Fitting a nanobody to a bacterial HEAT repeat protein

The target, a bacterial HEAT repeat domain-containing protein or one domain of it, has this sequence: MVFNLLKNESASQRIQAVNYSEELSSPDSEIIEALINTLNSDKSTNVRLAAVYSLARFKTNNKVKNAFIETLNKQDDPMIQIVIINILVEMEEVKAVDELQDLLRNKDLNEQVKKQAEMGVEVLS

The starting binder is this nanobody: QVQLVESGGGLVQAGGSLRLSCAASGNISIINIVGWYRQTPGSQRELVATIYSYNGNYAGNTNYVDSVKGRFTISGDNAKNTVYLQMSSLKPEDTAVYYCNLTDYLMRTFTKKFYWGQGTQVTVSS

Backbone model:
């Protein structure tokens, strides 16, 4: 059921699917992988935000940590970028430093994202 | 804590229009999504429309269930902390109790909190 709803044409129903996946007592790798795919490819910022928060529950999962690092420069919404930076800092993920520095090379970067990324480099370095 | 106050429901003839309001008060985080749900007796609540808010501003990132696309519009008034659902071309199958939900995305804990309004009845007569 969750996998089918994550492919639904309606972003509203895809948000419900993300929220419903959080009620499962034991996250399996298929759910985590589906949420990562949603984070990377969903057209709706609201659906991607829901996926970020669902994935943030897996603070020590290396697949999730890597997914947050890899998606950072692919995201175009400043709020999603800021939340992911904050998650990577809380996870103490030093591997994120190179990706944060790449993000800072974007001359069109939102000012709040820039400040957050600079803080992230400083804290994680 | 957050409180939601809904208004604007009522009885309307098919083809008519209504505007629902959801006024939010209390300590709301920087990131939240306001959604309208509807429910008929014996059914689960259906998420109808959502609008995304950042730092008290409704940014126009909206989503709709297919059955209402082109007929319903969700919008926000930043100054009033109020979200609206403009309902046009109403059909008898739109009859339901409509609930406002605010999902508050807490950045400190990376968790979600859900707040619900009391519900407002919309009845569409043929």
């Amino acid at each position: 059921m969750v996998f089918n709803l994550l492919k639904n044409e309606s972003a509203s129903q895809r948000i419900q699917a993300v929220n419903y996946s959080e009620e499962l007592s034991s996250p399996d790798s298929e759910i985590i992988e589906a949420l990562i795919n949603t984070l990377n490819s969903d057209k709706s910022t609201n659906v991607r935000l829901a996926a970020v928060y669902s994935l943030a529950r897996f603070k020590t999962n290396n697949k999730v940590k890597n997914a947050f690092i890899e998606t950072l420069n692919k995201q175009d919404d400043p709020m999603i970028q800021i939340v992911i930076i904050n998650i990577l800092v809380e996870m103490e993920e030093v591997k994120a430093v190179d990706e944060l520095q790449d993000l800072l090379r974007n001359k069109d970067l939102n000012e709040q994202v820039k400040k957050q990324a600079e803080m992230g480099v400083e804290v994680l370095s | 804590q957050v409180q939601l106050v809904e208004s604007g429901g009522g009885l309307v003839q098919a083809g008519g229009s209504l505007r629902l309001s959801c006024a939010a008060s209390g300590n709301i985080s920087i990131i939240n999504i306001v959604g309208w749900y509807r429910q008929t007796p014996g059914s689960q609540r259906e998420l109808v429309a959502t609008i995304y808010s950042y730092n008290g501003n409704y940014a126009g990132n909206t989503n709709y269930v297919d059955s209402v696309k082109g007929r319903f519009t969700i919008s926000g008034d930043n100054a009033k902390n109020t979200v609206y659902l403009q309902m046009s071309s109403l059909k008898p199958e739109d009859t339901a109790v409509y609930y406002c939900n605010l999902t508050d995305y807490l950045m400190r804990t990376f968790t979600k909190k859900f707040y619900w309004g009391q519900g407002t009845q919309v009845t569409v007569s043929s």

The site is mostly helical. On the target, a largely polar stretch runs from S10 to E22, S44 and N46 offer hydrogen bonds, and L49, Y53, M79, V83 and I87 supply hydrophobic surface, bordered by N86 and E90. The nanobody meets it with all three CDRs and part of its framework. Numbering runs sequentially along each chain and follows no antibody scheme. Every structure and binding effect here comes from calculation rather than experiment. Each mutant is built on the best design so far and compared with it.

We begin in CDR3 with F110→W, where the binder's phenylalanine rests against the target's V83, N86, I87 and E90. The predicted effect is neutral, so the starting design stays. Tryptophan keeps those partners, reaches Y53 and A56 and hydrogen-bonds to E90, while the binder's Y52 loses the target's L49. Extra contacts need not add up to a gain.

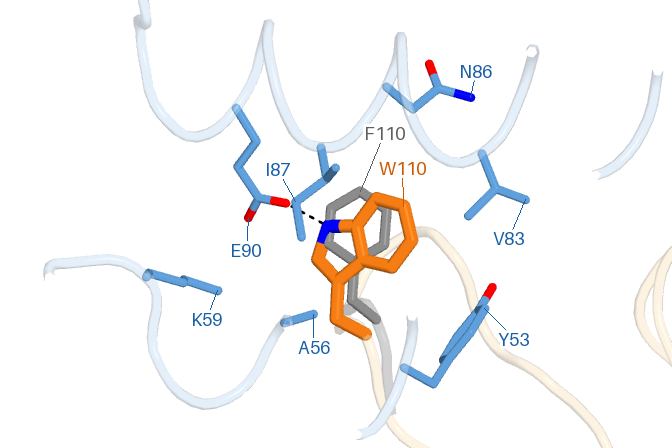
F110→W near the target's V83, N86, I87 and E90, with the old side chain gray, the new one orange and target residues blue. The close-ups each come from a single predicted structure, whose polar contacts are dashed; the text goes by what most predictions agree on, which may be fewer bonds.

The swap K112→D alters a CDR3 lysine that forms a salt bridge with the target's E22, hydrogen-bonds to N19 and leans on Y53. This mutant is far less likely to bind, by the model, and cannot be placed reliably. Aspartate is short and negative, so it probably turns attraction to E22 into repulsion.

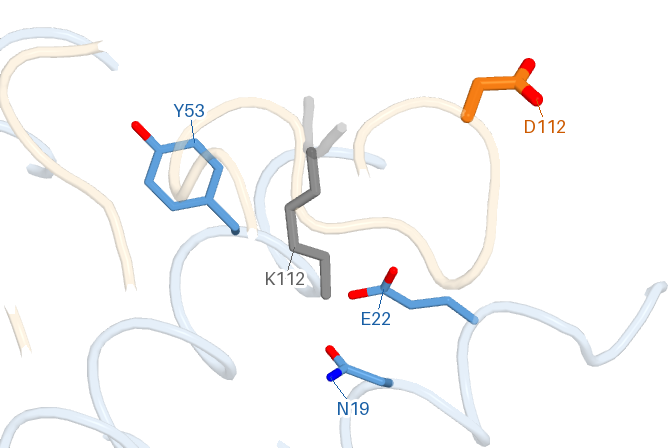
K112→D, laid onto the earlier design's pose, with the target's N19, E22 and Y53.

Y105→I replaces a CDR3 tyrosine that lies against the target's L49 and Y53. The result is inferior by the score, and its position on the target is uncertain. Isoleucine is hydrophobic, but it probably cannot cover both residues as a broad ring does.

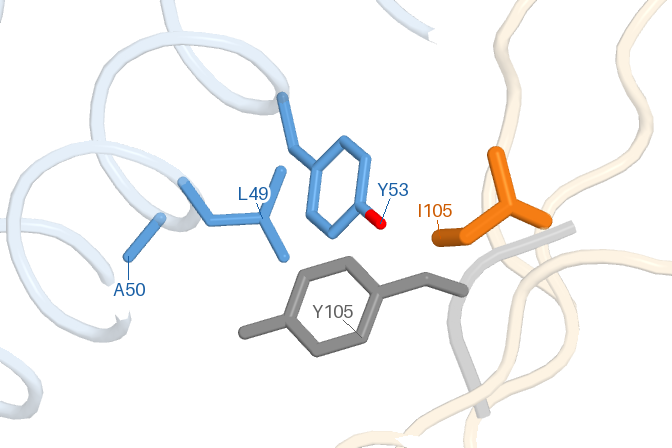
Y105→I beside the target's L49, A50 and Y53.

F110→Y adds a hydroxyl to the ring that touches the target's V83, N86, I87 and E90. The predicted effect is negative, and no dependable pose emerges. Burying a hydroxyl costs its bonds to water, a price this largely nonpolar patch may not repay.

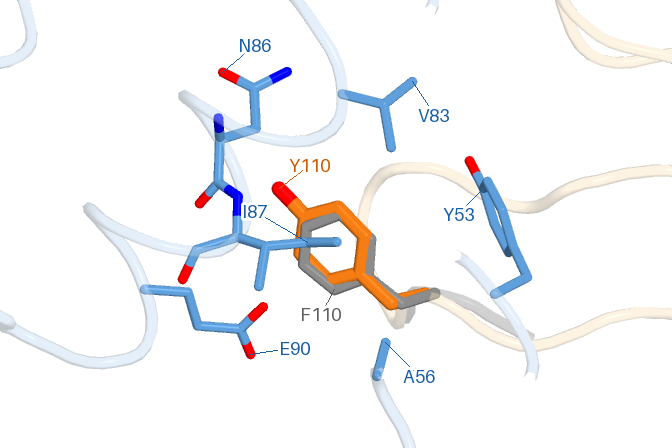
F110→Y with the target's V83, N86, I87 and E90.

F110→I puts a branched aliphatic chain in place of the same ring. The mutant is about level by the score and is not kept. Isoleucine touches the target's Y53, N86 and I87, and small contacts appear elsewhere, including the binder's M107 on the target's M79. An aromatic ring seems dispensable here.

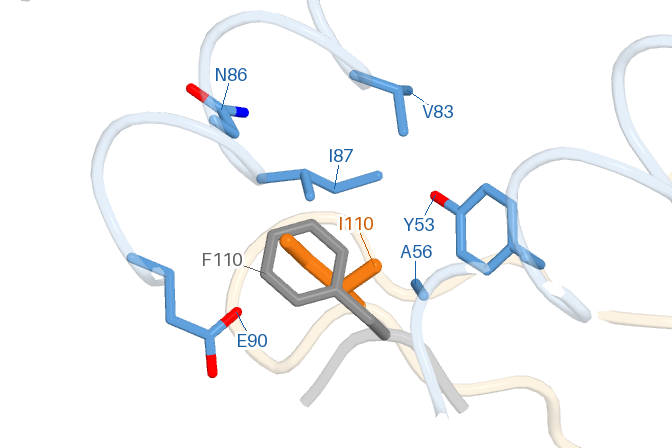
F110→I with the target's Y53, N86 and I87.

With F110→H, an imidazole takes over from the phenyl ring at the target's V83 and I87. By the model, this mutant is less likely to bind, and its placement is unclear. As with tyrosine, polarity is the likely problem. Tryptophan may get away with its polar NH because it offers more nonpolar surface and finds a partner in E90.

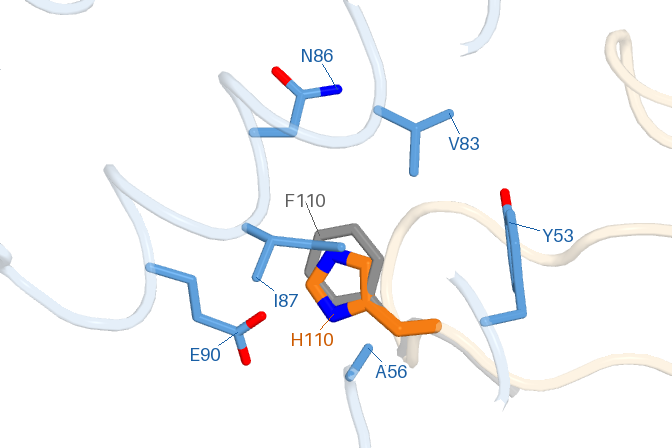
F110→H with the target's V83, N86, I87 and E90.

F110→V substantially shrinks the side chain facing the target's V83, N86, I87 and E90. The mutant is superior by the score and becomes the best design so far. Valine touches Y53, A56, V83, N86 and I87, and the nanobody shifts. The binder's I30 reaches the target's M79, I33 moves from N46 to I15, and T50 hydrogen-bonds to S12, although a few other contacts go. A compact nonpolar group may let the whole binder settle more comfortably.

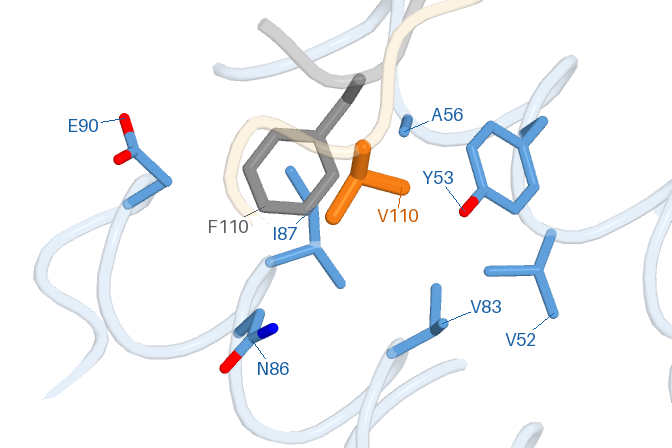
F110→V with the target's Y53, A56, V83, N86 and I87.

Y52→L lies in CDR2, where the binder's tyrosine now touches the target's I15 and N46. The predicted effect is large and positive, and the swap is carried forward with V110. Leucine sits against the target's M79, and the pose moves again. The binder's I33 takes up the target's N46 and L49, and framework R45 makes a backbone hydrogen bond with Q16, while the contacts that I30, I33 and T50 had just gained disappear. Leucine plausibly suits the greasy methionine while leaving room for I33.

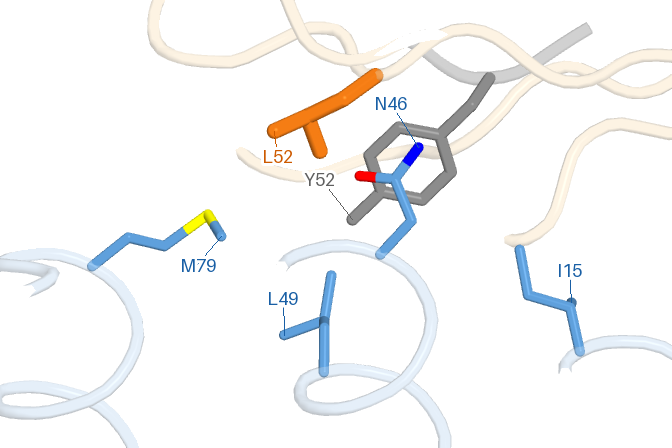
Y52→L among the target's I15, N46, L49 and M79.

On this new background, Y105→D puts a carboxylate where the tyrosine covers the target's L49 and Y53. The mutant is far inferior by the score, with no trustworthy pose. It probably suffers both from losing the ring and from bringing a charge to a hydrophobic surface.

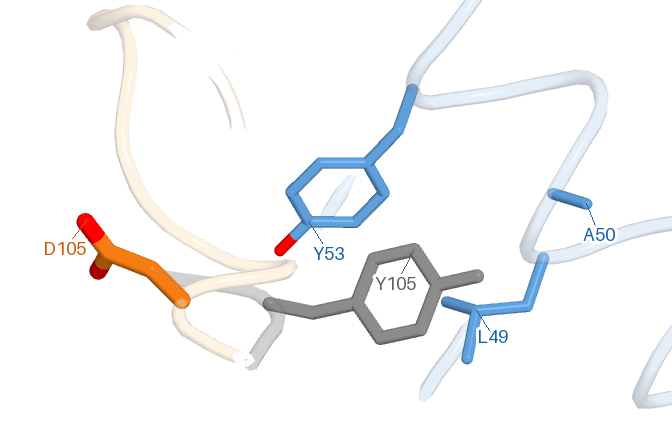
Y105→D, laid onto the earlier design's pose, with the target's L49, A50 and Y53.

Y105→V sets a small nonpolar residue at that same contact with the target's L49 and Y53. By the model it is much less likely to bind, and it finds no clear seat. Valine probably falls short of the surface that tyrosine covers, so the shrinking that helps at 110 does not transfer.

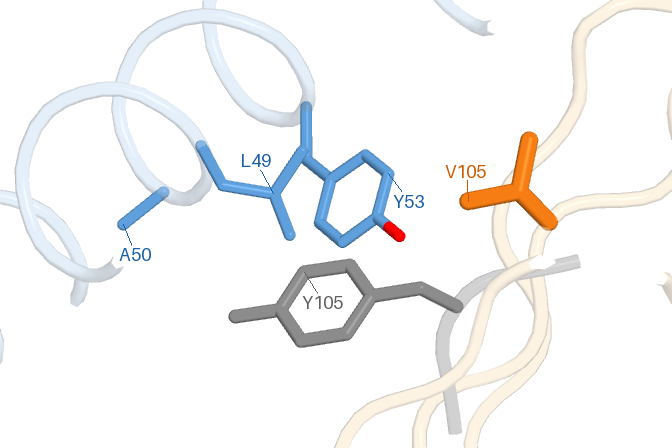
Y105→V beside the target's L49, A50 and Y53.

R108→I changes a CDR3 arginine that only grazes the target's N86 and E90. The predicted effect is strongly negative. Isoleucine still brushes E90, and so small a change in contacts does not explain the result. Arginine might attract E90 from a distance or support the loop's shape.

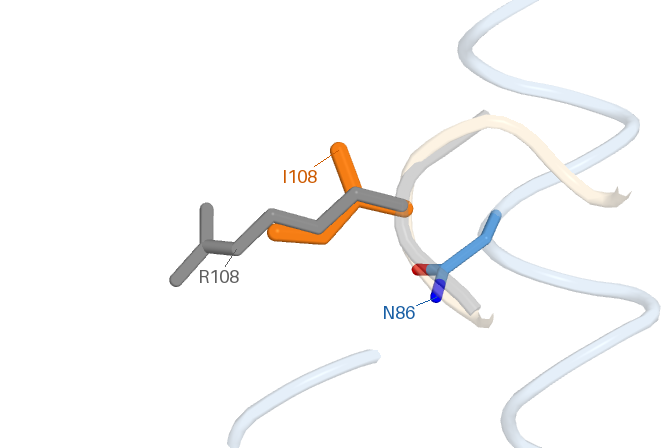
R108→I near the target's N86.

L52→I exchanges the leucine on the target's M79 for its isomer. The mutant is far inferior by the score. Isoleucine touches N46 instead, and the pose shifts. The binder's Y54 gains the target's L49, but I33 loses N46 and L49, and R45 loses its bond to Q16. Branching nearer the backbone apparently spoils the fit, despite the same size and similar hydrophobicity.

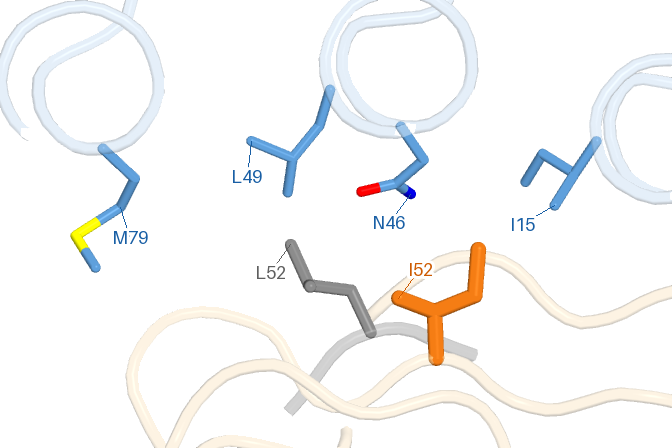
L52→I among the target's I15, N46, L49 and M79.

Y105→M offers a long, flexible chain in place of the ring on the target's L49 and Y53. This mutant is far less likely to bind, by the model, and its pose is unresolved. Length and hydrophobicity seem insufficient. All four substitutes suggest a need for a flat ring, though with no other aromatic tried, the hydroxyl could matter too.

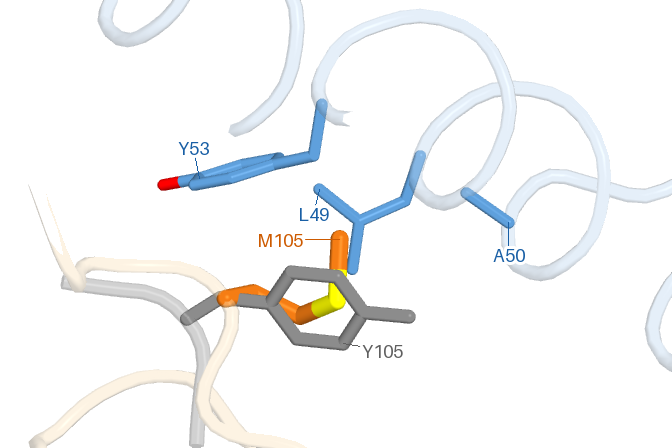
Y105→M, laid onto the earlier design's pose, with the target's L49, A50 and Y53.

L52→Q brings an amide to the position touching the target's M79. Here the predicted effect is large and negative. Glutamine lies against the target's N46 and hydrogen-bonds to it, but the binder's N61 loses its backbone bond to N46, and L47 loses its contact with I15 and its backbone bond to Q16. The new bond may simply displace an existing one. Like tyrosine and isoleucine on the V110 background, glutamine meets N46 rather than M79.

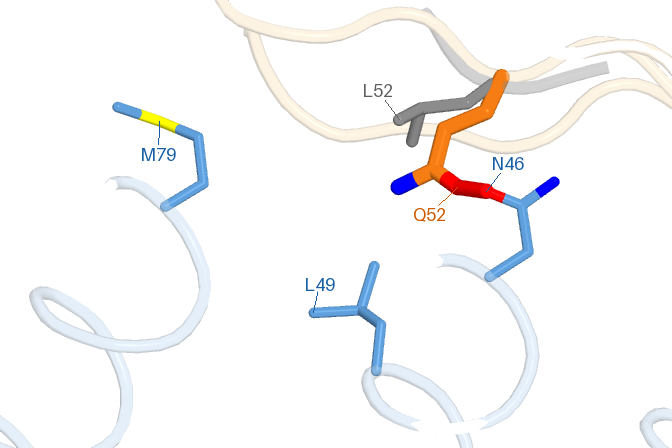
L52→Q with the target's N46, L49 and M79.

F114→H alters a CDR3 ring that rests on the target's N19. The mutant is about as likely to bind, by the model, and phenylalanine is retained. Histidine makes only glancing contact with N19, which suggests that close packing here contributes little.

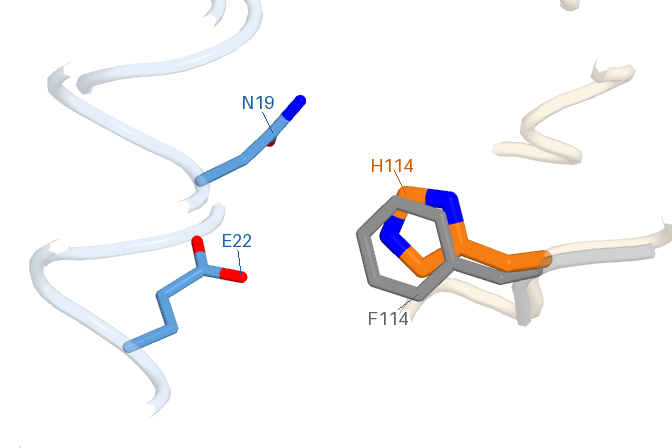
F114→H near the target's N19 and E22.

T109→Q lengthens a CDR3 residue that just brushes the target's K59. The predicted effect is positive, and the swap is kept. Glutamine has no lasting contact with the target, but its neighbors adjust. The binder's M107 moves from the target's V83 to N86, and V110 gains E90 while leaving Y53 and A56. These trades do not clearly explain the gain, which may come indirectly through the loop's shape.

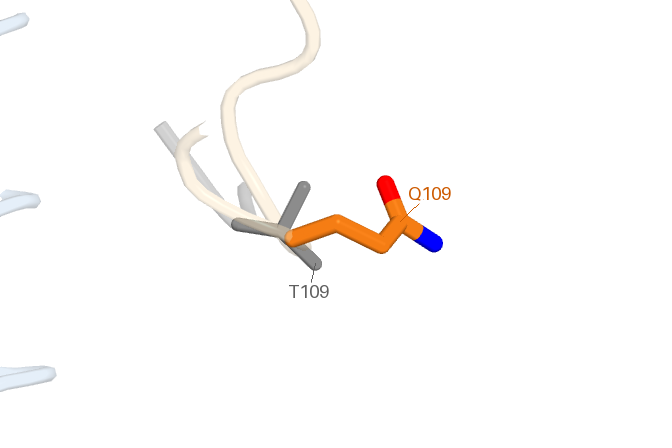
T109→Q, with no target residue close enough to be drawn.

The best design overall carries Y52→L + T109→Q + F110→V. It is far superior to the start by the score, and its interface is predicted with confidence. Its sequence is: QVQLVESGGGLVQAGGSLRLSCAASGNISIINIVGWYRQTPGSQRELVATILSYNGNYAGNTNYVDSVKGRFTISGDNAKNTVYLQMSSLKPEDTAVYYCNLTDYLMRQVTKKFYWGQGTQVTVSS

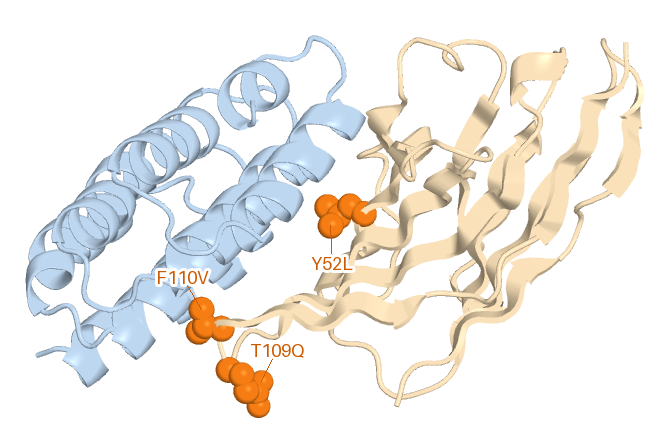
The final complex, with the target pale blue, the binder pale orange and the side chains that differ from the start as orange spheres.

For this target, the predictions favor tyrosine at binder position 105 over the target's L49 and Y53, lysine at 112 beside E22 and N19, and leucine at 52 against M79. Near the target's I87, position 110 does best with a small nonpolar valine, although phenylalanine, tryptophan and isoleucine are tolerated. Arginine at 108 and glutamine at 109 are preferred despite little or no direct contact, while 114 accepts phenylalanine or histidine. The binder's I31 and I33 add packing on the target's L49, and framework R45, L47, N61, N63 and Y64 supply hydrogen bonds to S10, Q16, S44 and N46, though none of these is tested by a swap.

The predictions argue against a negative charge at 112, nonaromatic residues at 105, tyrosine or histidine at 110, and isoleucine at 108. At 52, they disfavor a bulky ring, an amide and even leucine's isomer, so exact shape appears to count as much as hydrophobicity.